User: I'd like to start with the surface that the binder covers. The target is a GAF domain-containing protein from Oikopleura dioica, possibly just one domain of it, and the binder is a 64-residue miniprotein.
Target sequence: MNRSEFYKALVADFVALVGDSSDVISNTANLSSLLFTRLRAEYGESATNWAGFYFRSSPTELKLGPFCGEPACQLLRFNKGVCGAAARDKKTLLVKDVHAFPGHVACDERSNSELVVPLFFKPAGKDPIVIAVLDMDSPKIGGFSECDQEHCEKLVQILQEKCDFQRLLNYYSLDYNSL
Starting binder sequence: GLSPAQLADKIARKYAALGDEDLFYQVQNIFRVRLRKEGLSDAEVEGHAREMERLYFQYLRELQ

A model of the two together, with the target as the first chain:
């Protein structure tokens, strides 16, 4: 199955799984599972070694959310790593070779490429803030491409439309005005 | 792959250059978990983790 057709099917299945659920934990857990298991089933175990989320836990920090893969760092900062950079700079980072990324953080040193997509929360009448990141690692150099970026951004859009991110802010005792 | 000693050295050098002690200790804990999964005894795991920490502070000093 070509990569675009693969993602179209995955998006359809994710929409069905989300249904009416606004629960951030469940929806991010299921998306992590779909990405991790489906990429590996279709393209082999080297397609990805980690797929998951980090949630904004302070103005400059991210904490480990649901994921599939080996154990990971529990706390990441905005000033280091691809996840930190994507959150700080408010944009997707497609890193074809992590060894060429200054300040790369590898909690699993087997990762050689990484795709990080920020998630935004936009309360009515307010500017959007980064509330989380989707992080995907591959043991291959160039394991992800623009196709992966485009479709993962679509998956993130579904989360942004469906999830109750105010509850996530409440969980970390975060004030929107401090972000 | 890398041996436990080679991995400890690689991690120590990388995180000393980053200059983030909290992150280093998080990665050290992940290193302990990985070594136990590979079948090393508790004593072996802690020995490698302590050596990693020694190297980390050695490399921090060399950067100053």
């Amino acid at each position: 199955m070509n990569r675009s057709e693969f993602y179209k099917a995955l998006v359809a299945d994710f929409v069905a799984l989300v249904g009416d659920s606004s629960d951030v934990i469940s929806n991010t857990a299921n998306l992590s599972s779909l990405l991790f298991t489906r990429l590996r089933a279709e393209y082999g175990e080297s397609a990805t070694n980690w797929a998951g989320f980090y949630f904004r836990s302070s103005p400059t920090e991210l904490k480990l959310g649901p994921f599939c893969g080996e154990p990971a760092c529990q706390l990441l900062r905005f000033n280091k790593g691809v996840c930190g950079a994507a959150a700080r700079d408010k944009k997707t980072l497609l890193v074809k070779d992590v060894h060429a990324f200054p300040g790369h953080v590898a909690c699993d040193e087997r990762s050689n490429s990484e795709l990080v997509v920020p998630l935004f929360f936009k309360p009515a009448g307010k500017d959007p803030i980064v509330i989380a990141v989707l992080d995907m690692d591959s043991p291959k150099i160039g394991g992800f491409s623009e196709c992966d970026q485009e479709h993962c951004e679509k998956l993130v859009q579904i989360l942004q439309e469906k999830c109750d991110f105010q509850r996530l802010l409440n969980y970390y005792s975060l004030d929107y005005n401090s972000l | 792959g890398l041996s436990p000693a080679q991995l400890a050295d690689k991690i120590a050098r990388k995180y000393a250059a980053l200059g983030d002690e909290d992150l280093f200790y998080q990665v050290q804990n992940i290193f302990r978990v990985r070594l136990r999964k590979e079948g090393l005894s508790d004593a072996e795991v802690e020995g490698h983790a302590r050596e990693m920490e020694r190297l980390y502070f050695q490399y921090l000093r060399e950067l100053q």
What does that surface look like?

Expert: It is mostly loops, with a short strand beside them. One target loop runs from Glu70 to Gln74 and leads into the strand, Leu75 to Arg77; another runs from Gly103 to Arg110. Greasy spots at Cys73, Leu75, Val105 and Cys107 sit among acids (Glu70, Asp108, Glu109) and bases (Arg77, Lys80). The binder lays two helices across this. On helix 1, Lys10 pairs with Glu109 and Tyr15 hydrogen-bonds to the backbone of Ala106. On helix 2, Gln26 and Ile30 cover the Cys73 area, and Lys37 pairs with Glu70. The structures and every effect on binding discussed here are inferred by computation; none has been observed in an experiment.

User: So the starting design is the first incumbent. What happens in a round with Gln26Arg and Val27Ile, both on helix 2?

Expert: Gln26 lies against the target's Cys73 and Leu75, and its side chain hydrogen-bonds to the backbone of Gln74 and Leu75. Val27 only grazes Cys73. The pair ranks far worse, so the incumbent stays. The modelled position of the new side chains is too uncertain to interpret. One inference is that arginine, longer and charged, can't reproduce glutamine's bonds to the strand, but the round doesn't separate the two replacements.

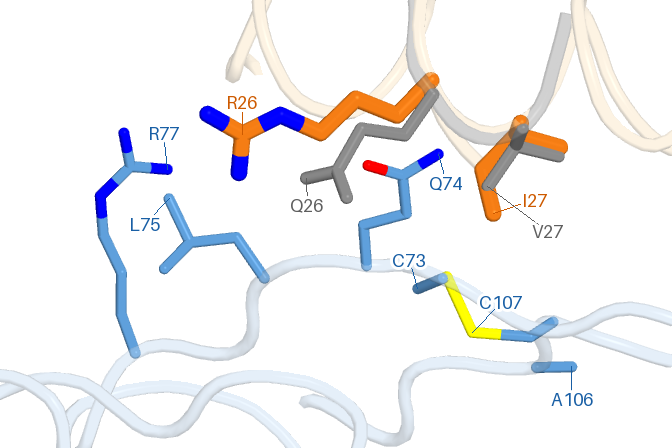
Gln26Arg and Val27Ile near target residues Cys73, Gln74, Leu75, Arg77, Ala106 and Cys107, with the old side chains in gray, the new ones in orange and the target's residues in blue. These views use one predicted model apiece and draw its polar contacts as dashes; the discussion ignores those that don't recur across predictions.

User: Next, a single replacement on helix 1: Tyr15Leu. What is at stake there?

Expert: Tyr15 makes the side-chain hydrogen bond to the backbone of the target's Ala106. With leucine the design ranks worse, and the incumbent is kept. Leu15 has no lasting contact with the target, and the neighboring Lys14 loses its hydrogen bond to His104, although Leu18 now reaches Lys80. The likely reason is simple: leucine's side chain can't hydrogen-bond.

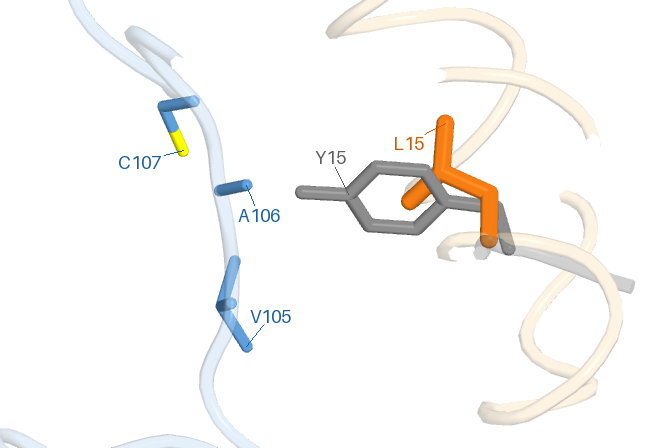
Tyr15Leu beside target residues Val105, Ala106 and Cys107.

User: And Leu23Ala, on helix 2?

Expert: Leu23 rests against the target's Val105. The shortened version ranks lower than the incumbent, which carries on unchanged. Ala23 makes no steady contact; Tyr15 moves into touch with Val105 but apparently doesn't make up the difference. Alanine is probably too small to cover this greasy spot.

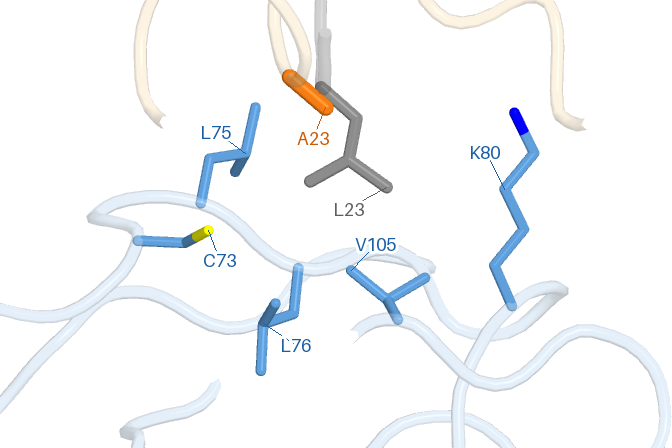
Leu23Ala, with target residues Cys73, Leu75, Leu76, Lys80 and Val105.

User: Then consider the opposite change in size, Leu23Phe, together with Lys14Glu on helix 1.

Expert: Leu23 still covers Val105 in the incumbent, and Lys14 hydrogen-bonds to His104. This double replacement also ranks worse and is dropped. Phe23 gains plenty of surface, touching Cys73, Leu75, Leu76 and Val105, while Glu14 touches nothing steadily. Elsewhere Lys10 loses its salt bridge with Glu109, and Asp20 moves off Lys80. Perhaps the added greasy contact doesn't pay for those polar losses, but which replacement does the harm is unresolved.

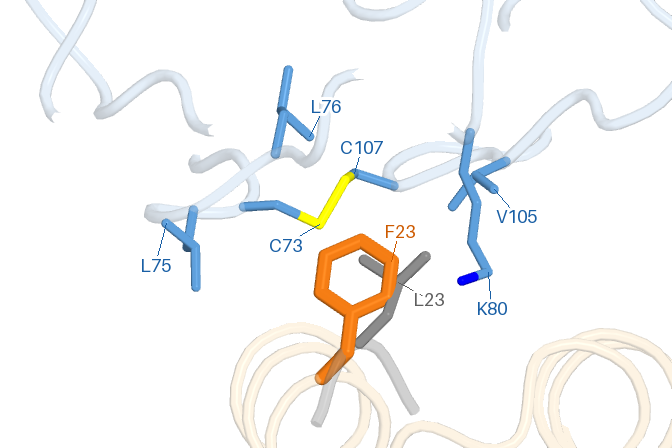
Leu23Phe among target residues Cys73, Leu75, Leu76, Lys80, Val105 and Cys107.

User: What about Leu18Arg, near the end of helix 1?

Expert: Leu18 sits against the target's Gly103. As arginine, it ranks worse, and the incumbent holds. Yet Arg18 keeps the Gly103 contact and adds a hydrogen bond to the backbone of His104. The contacts don't explain the drop; they only show that an extra hydrogen bond needn't improve the predicted ranking.

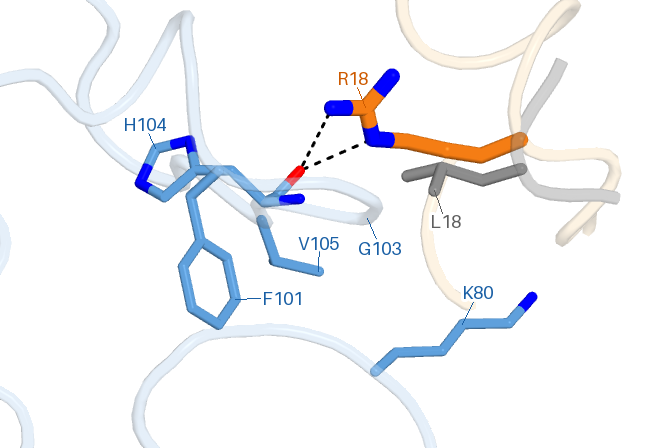
Leu18Arg near target residues Lys80, Phe101, Gly103, His104 and Val105.

User: The next round has three replacements: Leu18Phe, Leu23Thr and Arg34His.

Expert: In the incumbent, Leu18 touches Gly103, Leu23 touches Val105, and Arg34, far along helix 2, has no steady partner. The trio ranks lower, so nothing is carried forward. The new side chains aren't placed reliably enough to read contacts from. Threonine is smaller and more polar than leucine, which may suit Val105 less well, but no single replacement can be blamed.

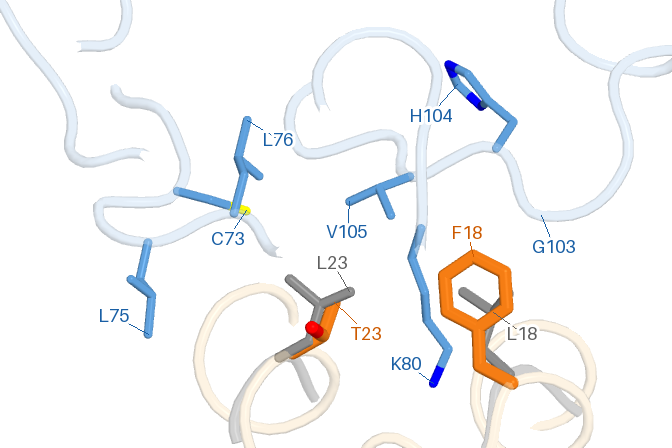
Leu18Phe and Leu23Thr near target residues Cys73, Leu75, Leu76, Lys80, Gly103, His104 and Val105.

User: And Leu2Glu, Lys10His and Arg34His together?

Expert: Only Lys10 has a clear job beforehand, its salt bridge with the target's Glu109; Leu2 and Arg34 have no steady contact. The combination ranks worse, leaving the incumbent in place. Again the modelled side chains are too uncertain to describe. Histidine usually carries less positive charge than lysine, so a weaker pairing with Glu109 is plausible, though unproven among three changes.

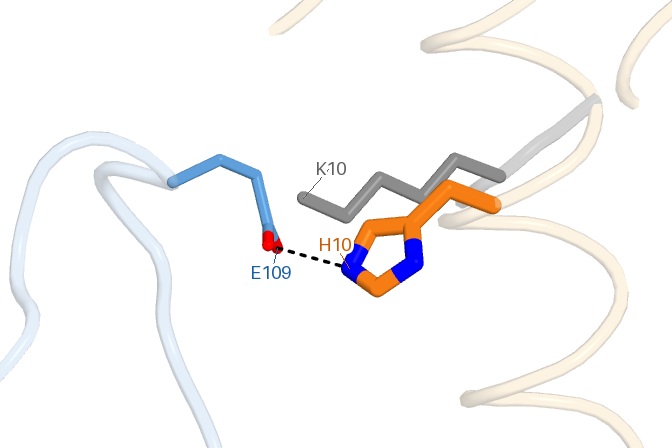
Lys10His facing target residue Glu109.

User: Now two tyrosines on helix 2: Asp22Tyr and Lys37Tyr.

Expert: Both old residues make salt bridges, Asp22 with the target's Arg77 and Lys37 with Glu70. The double replacement ranks lower than the incumbent and is set aside. There is no dependable placement for either tyrosine. The round removes two opposite-charge pairs at once, a reasonable suspect for the loss, but it can't say which one matters more.

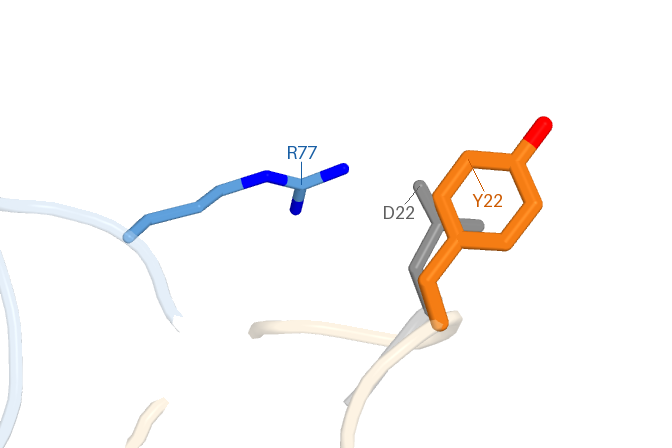
Asp22Tyr beside target residue Arg77.

User: Back on helix 1, what does Leu7Arg do?

Expert: Leu7 lies against the target's Glu109, a greasy side chain beside an acid. With arginine the design ranks better and becomes the new incumbent. Arg7 forms a salt bridge with Glu109, taking over from Lys10, which loses its own. On helix 2, Arg34 now pairs with Asp108. Since this is a single replacement, the gain belongs to it, and matching a positive charge to the acid is the likely reason.

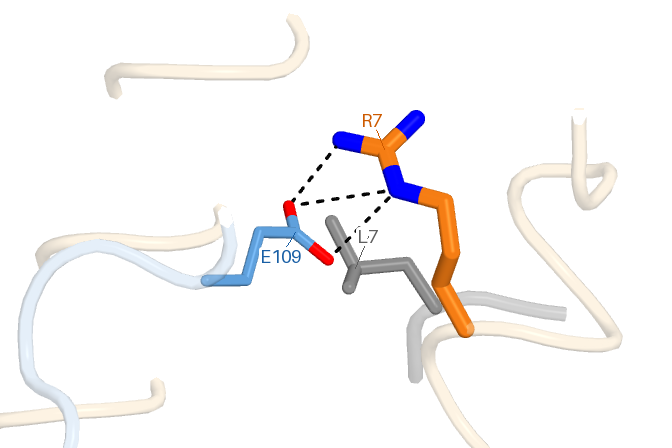
Leu7Arg beside target residue Glu109.

User: With Arg7 in place, how does Gln26Val fare?

Expert: Gln26 still touches Cys73 and hydrogen-bonds to the backbone of Gln74 and Leu75. Valine there ranks worse, and the Arg7 design remains the incumbent. Val26 keeps the Cys73 contact but loses both hydrogen bonds, which its side chain can't make; Asp22 also loses its salt bridge with Arg77. This time position 26 changes alone, so the predicted cost is tied to losing glutamine.

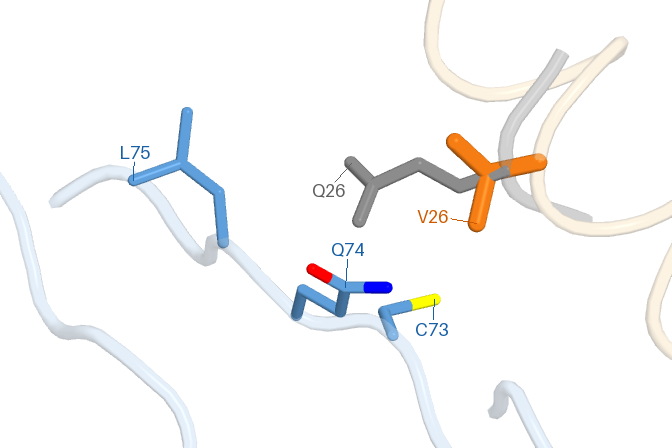
Gln26Val near target residues Cys73, Gln74 and Leu75.

User: Another pair on helix 2: Asp22Glu and Arg34Ile.

Expert: Asp22 pairs with Arg77. Arg34 pairs with the target's Asp108 and also lies against Arg110, a like charge. The pair ranks worse than the incumbent and goes no further. Glu22 keeps the salt bridge with Arg77, while Ile34 touches Glu70 and has no charge to offer Asp108; Ile30 picks up Pro71. Losing the Asp108 pairing is the likelier problem, though the round doesn't isolate it.

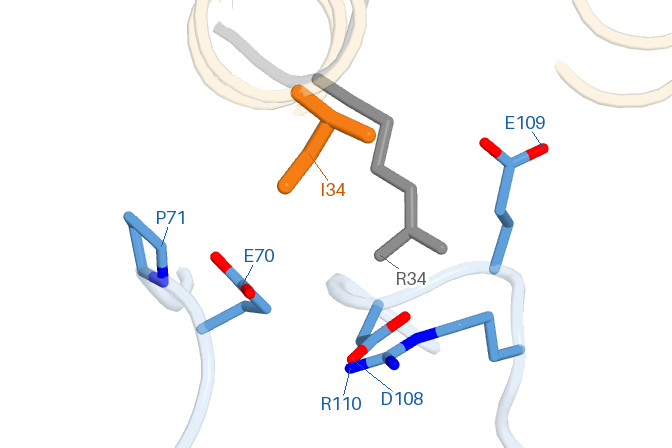
Arg34Ile among target residues Glu70, Pro71, Asp108, Glu109 and Arg110.

User: What if methionine goes in at 34 instead, with the loop residue Asp20 reversed in charge: Asp20Arg and Arg34Met?

Expert: Asp20 makes salt bridges with both Arg77 and Lys80 on the target, and Arg34 has its Asp108 pairing. Together the replacements rank lower, and the incumbent survives. Arg20 hydrogen-bonds to Asn79 but now sits close to Arg77, positive beside positive. Met34 touches Glu70 without pairing with Asp108. Poorer charge matching at both sites fits the result, in unknown shares.

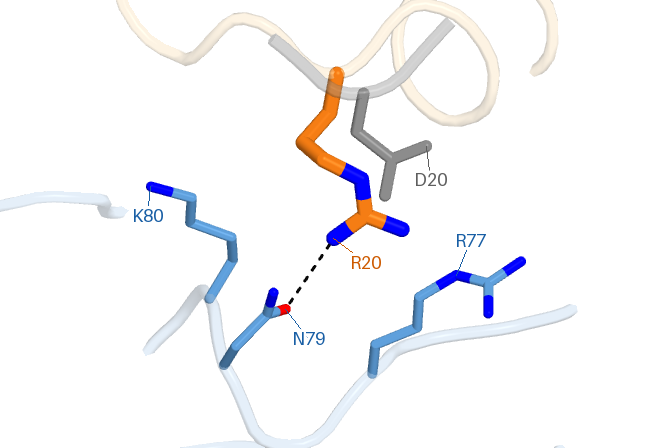
Asp20Arg near target residues Arg77, Asn79 and Lys80.

User: Next come Lys14Arg, Asp22Pro and Lys37Arg in one round.

Expert: Lys14 hydrogen-bonds to His104, both its side chain and its backbone; Asp22 pairs with Arg77, and Lys37 with Glu70. This set ranks far worse, and the incumbent stays. The new side chains have no trustworthy positions. Two of the changes keep a positive charge, so suspicion falls on proline, whose side chain can offer Arg77 neither a charge nor a hydrogen bond. That remains a guess, since the three arrive together.

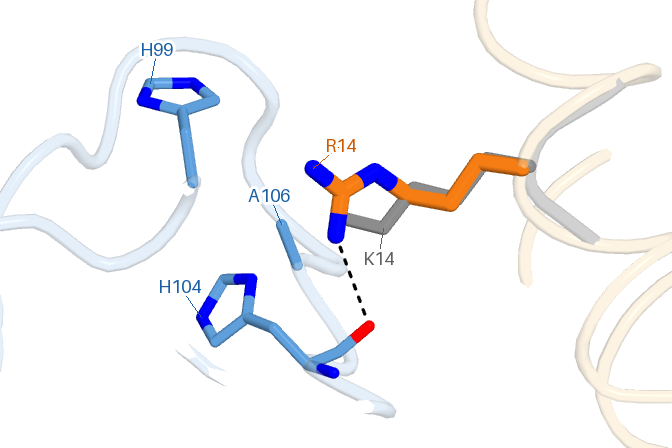
Lys14Arg near target residues His99, His104 and Ala106.

User: Can we see position 34 on its own? Say Arg34Tyr.

Expert: Here the incumbent's Arg34 has its salt bridge with Asp108 and its uneasy neighbor Arg110. Tyrosine alone ranks worse, so arginine is retained. Tyr34 still hydrogen-bonds to Asp108 and also touches Glu70, so contact isn't lacking. What goes missing is the positive charge opposite an acid, which probably matters more than escaping Arg110.

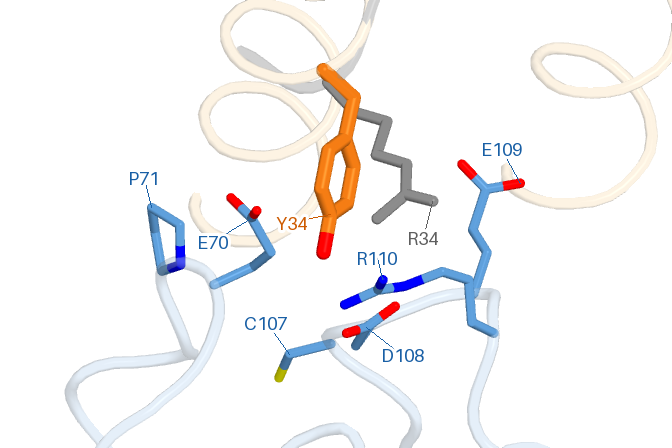
Arg34Tyr among target residues Glu70, Pro71, Cys107, Asp108, Glu109 and Arg110.

User: Helix 1 again, with two replacements: Ile11Leu and Tyr15His.

Expert: Ile11 only brushes the target's Glu109, and Tyr15 holds its hydrogen bond to the Ala106 backbone. The pair ranks better, so both are carried into a new incumbent. His15 keeps that hydrogen bond and touches Ala106 as well, while Leu11 settles more firmly against Glu109. Lys14 also meets Ala106; Asp20 gains contact with Arg77 but gives up its salt bridge with Lys80. Histidine can do tyrosine's polar job with a smaller ring, a plausible part of the gain, though credit can't be divided.

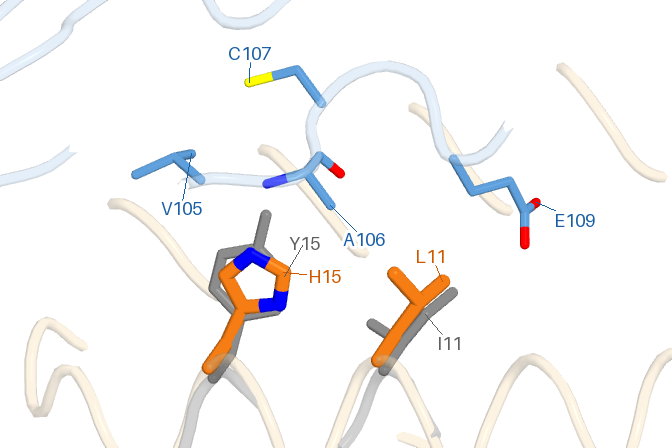
Tyr15His and Ile11Leu near target residues Val105, Ala106, Cys107 and Glu109.

User: And Ser3Thr with Leu23Ile?

Expert: Ser3, in the loop before helix 1, has no steady target contact, and Leu23 covers Val105. This round ranks higher, and the incumbent now carries Thr3 and Ile23. The listed contacts look the same as before: Thr3 still touches nothing steadily, and Ile23 still meets Val105. They therefore don't explain the improvement, and neither replacement can claim it.

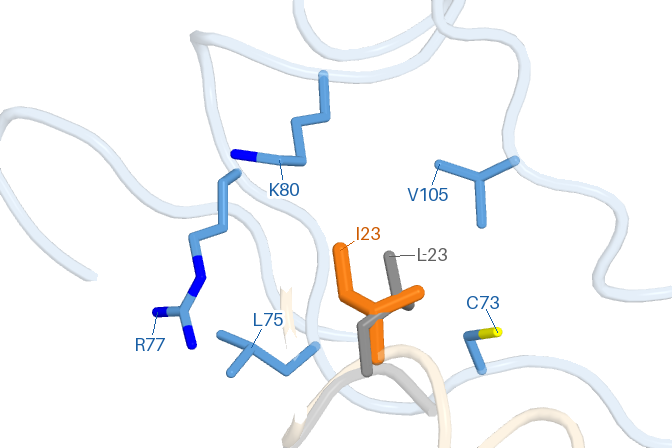
Leu23Ile among target residues Cys73, Leu75, Arg77, Lys80 and Val105.

User: What about Val27Met, on its own?

Expert: Val27 makes only glancing contact with Cys73 and Ala106. Methionine ranks worse, and the incumbent is unchanged. Met27 does reach Cys107, but His15 loses its hydrogen bond to the Ala106 backbone. The longer side chain may disturb that neighboring contact, so the reach comes at a price.

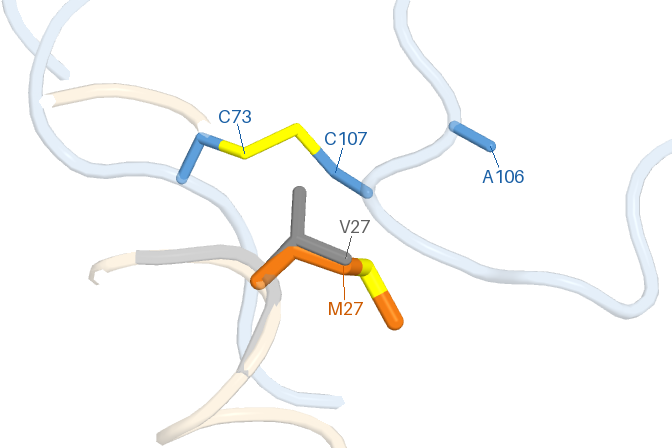
Val27Met near target residues Cys73, Ala106 and Cys107.

User: Now three together: Ala8Val, Asp22Gln and Val27Ile.

Expert: Ala8 has no steady target contact, Asp22 has its salt bridge with Arg77, and Val27 is still marginal. The trio ranks better and becomes the incumbent. Gln22 swaps the salt bridge for a hydrogen bond to Arg77 and also touches Leu75. Ile27 reaches Cys107, Phe31 meets Glu109, and Arg34 lies against Asp108. Val8 still touches nothing steadily. Fuller contact along helix 2 is a likely contributor, but the three can't be separated.

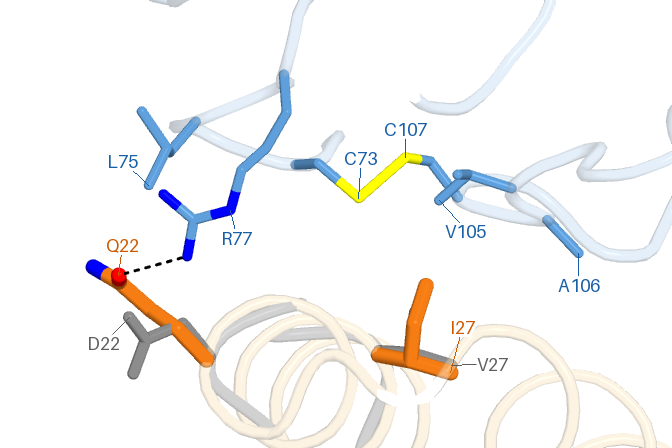
Val27Ile and Asp22Gln near target residues Cys73, Leu75, Arg77, Val105, Ala106 and Cys107.

User: Which design is the overall best, then?

Expert: That last incumbent, which ranks far better than the starting design in the predictions. It differs at eight positions: Thr3, Arg7, Val8, Leu11, His15, Gln22, Ile23 and Ile27.
Final binder sequence: GLTPAQRVDKLARKHAALGDEQIFYQIQNIFRVRLRKEGLSDAEVEGHAREMERLYFQYLRELQ

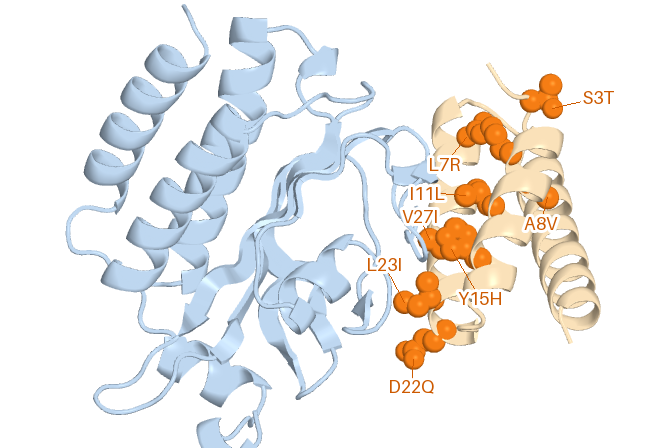
The whole final complex, with the target in pale blue, the binder in pale orange and the side chains that differ from the start shown as orange spheres.

User: What does this target want from a binder, as far as the predictions go?

Expert: They favor positive charge facing the acids. Arg7 opposite Glu109 is the clearest case, since it is tested alone. Arg34, near Asp108 and Glu109, is next: tyrosine alone ranks lower there, and histidine, isoleucine and methionine appear only in combinations that do too. Lys37 opposite Glu70 fits the pattern, with less certainty.

They also favor side chains that hydrogen-bond to the target's exposed backbone. Gln26 does this at Gln74 and Leu75, and neither valine nor the round with arginine matches it. Position 15 needs a similar partner for Ala106: histidine or tyrosine, rather than leucine.

Near Arg77 and Lys80, Asp20 is favored over arginine, while position 22 accepts aspartate or glutamine. Between these polar sites, the predictions favor greasy side chains of moderate size. Leucine at 18 outranks arginine, and at 23 leucine or isoleucine outranks alanine. At 27, isoleucine belongs to the best design, yet it also appears in a far worse pair with Gln26Arg, so its own value is unsettled; methionine ranks lower. Ile30 covers Ala72, Cys73 and Cys107 throughout, but no round tests it.

What to avoid is placing like charges together without a compensating acid, giving up a backbone hydrogen bond for greasy bulk, or counting contacts as proof of improvement. Phe23, Arg18 and Met27 all gain contacts in designs that rank worse.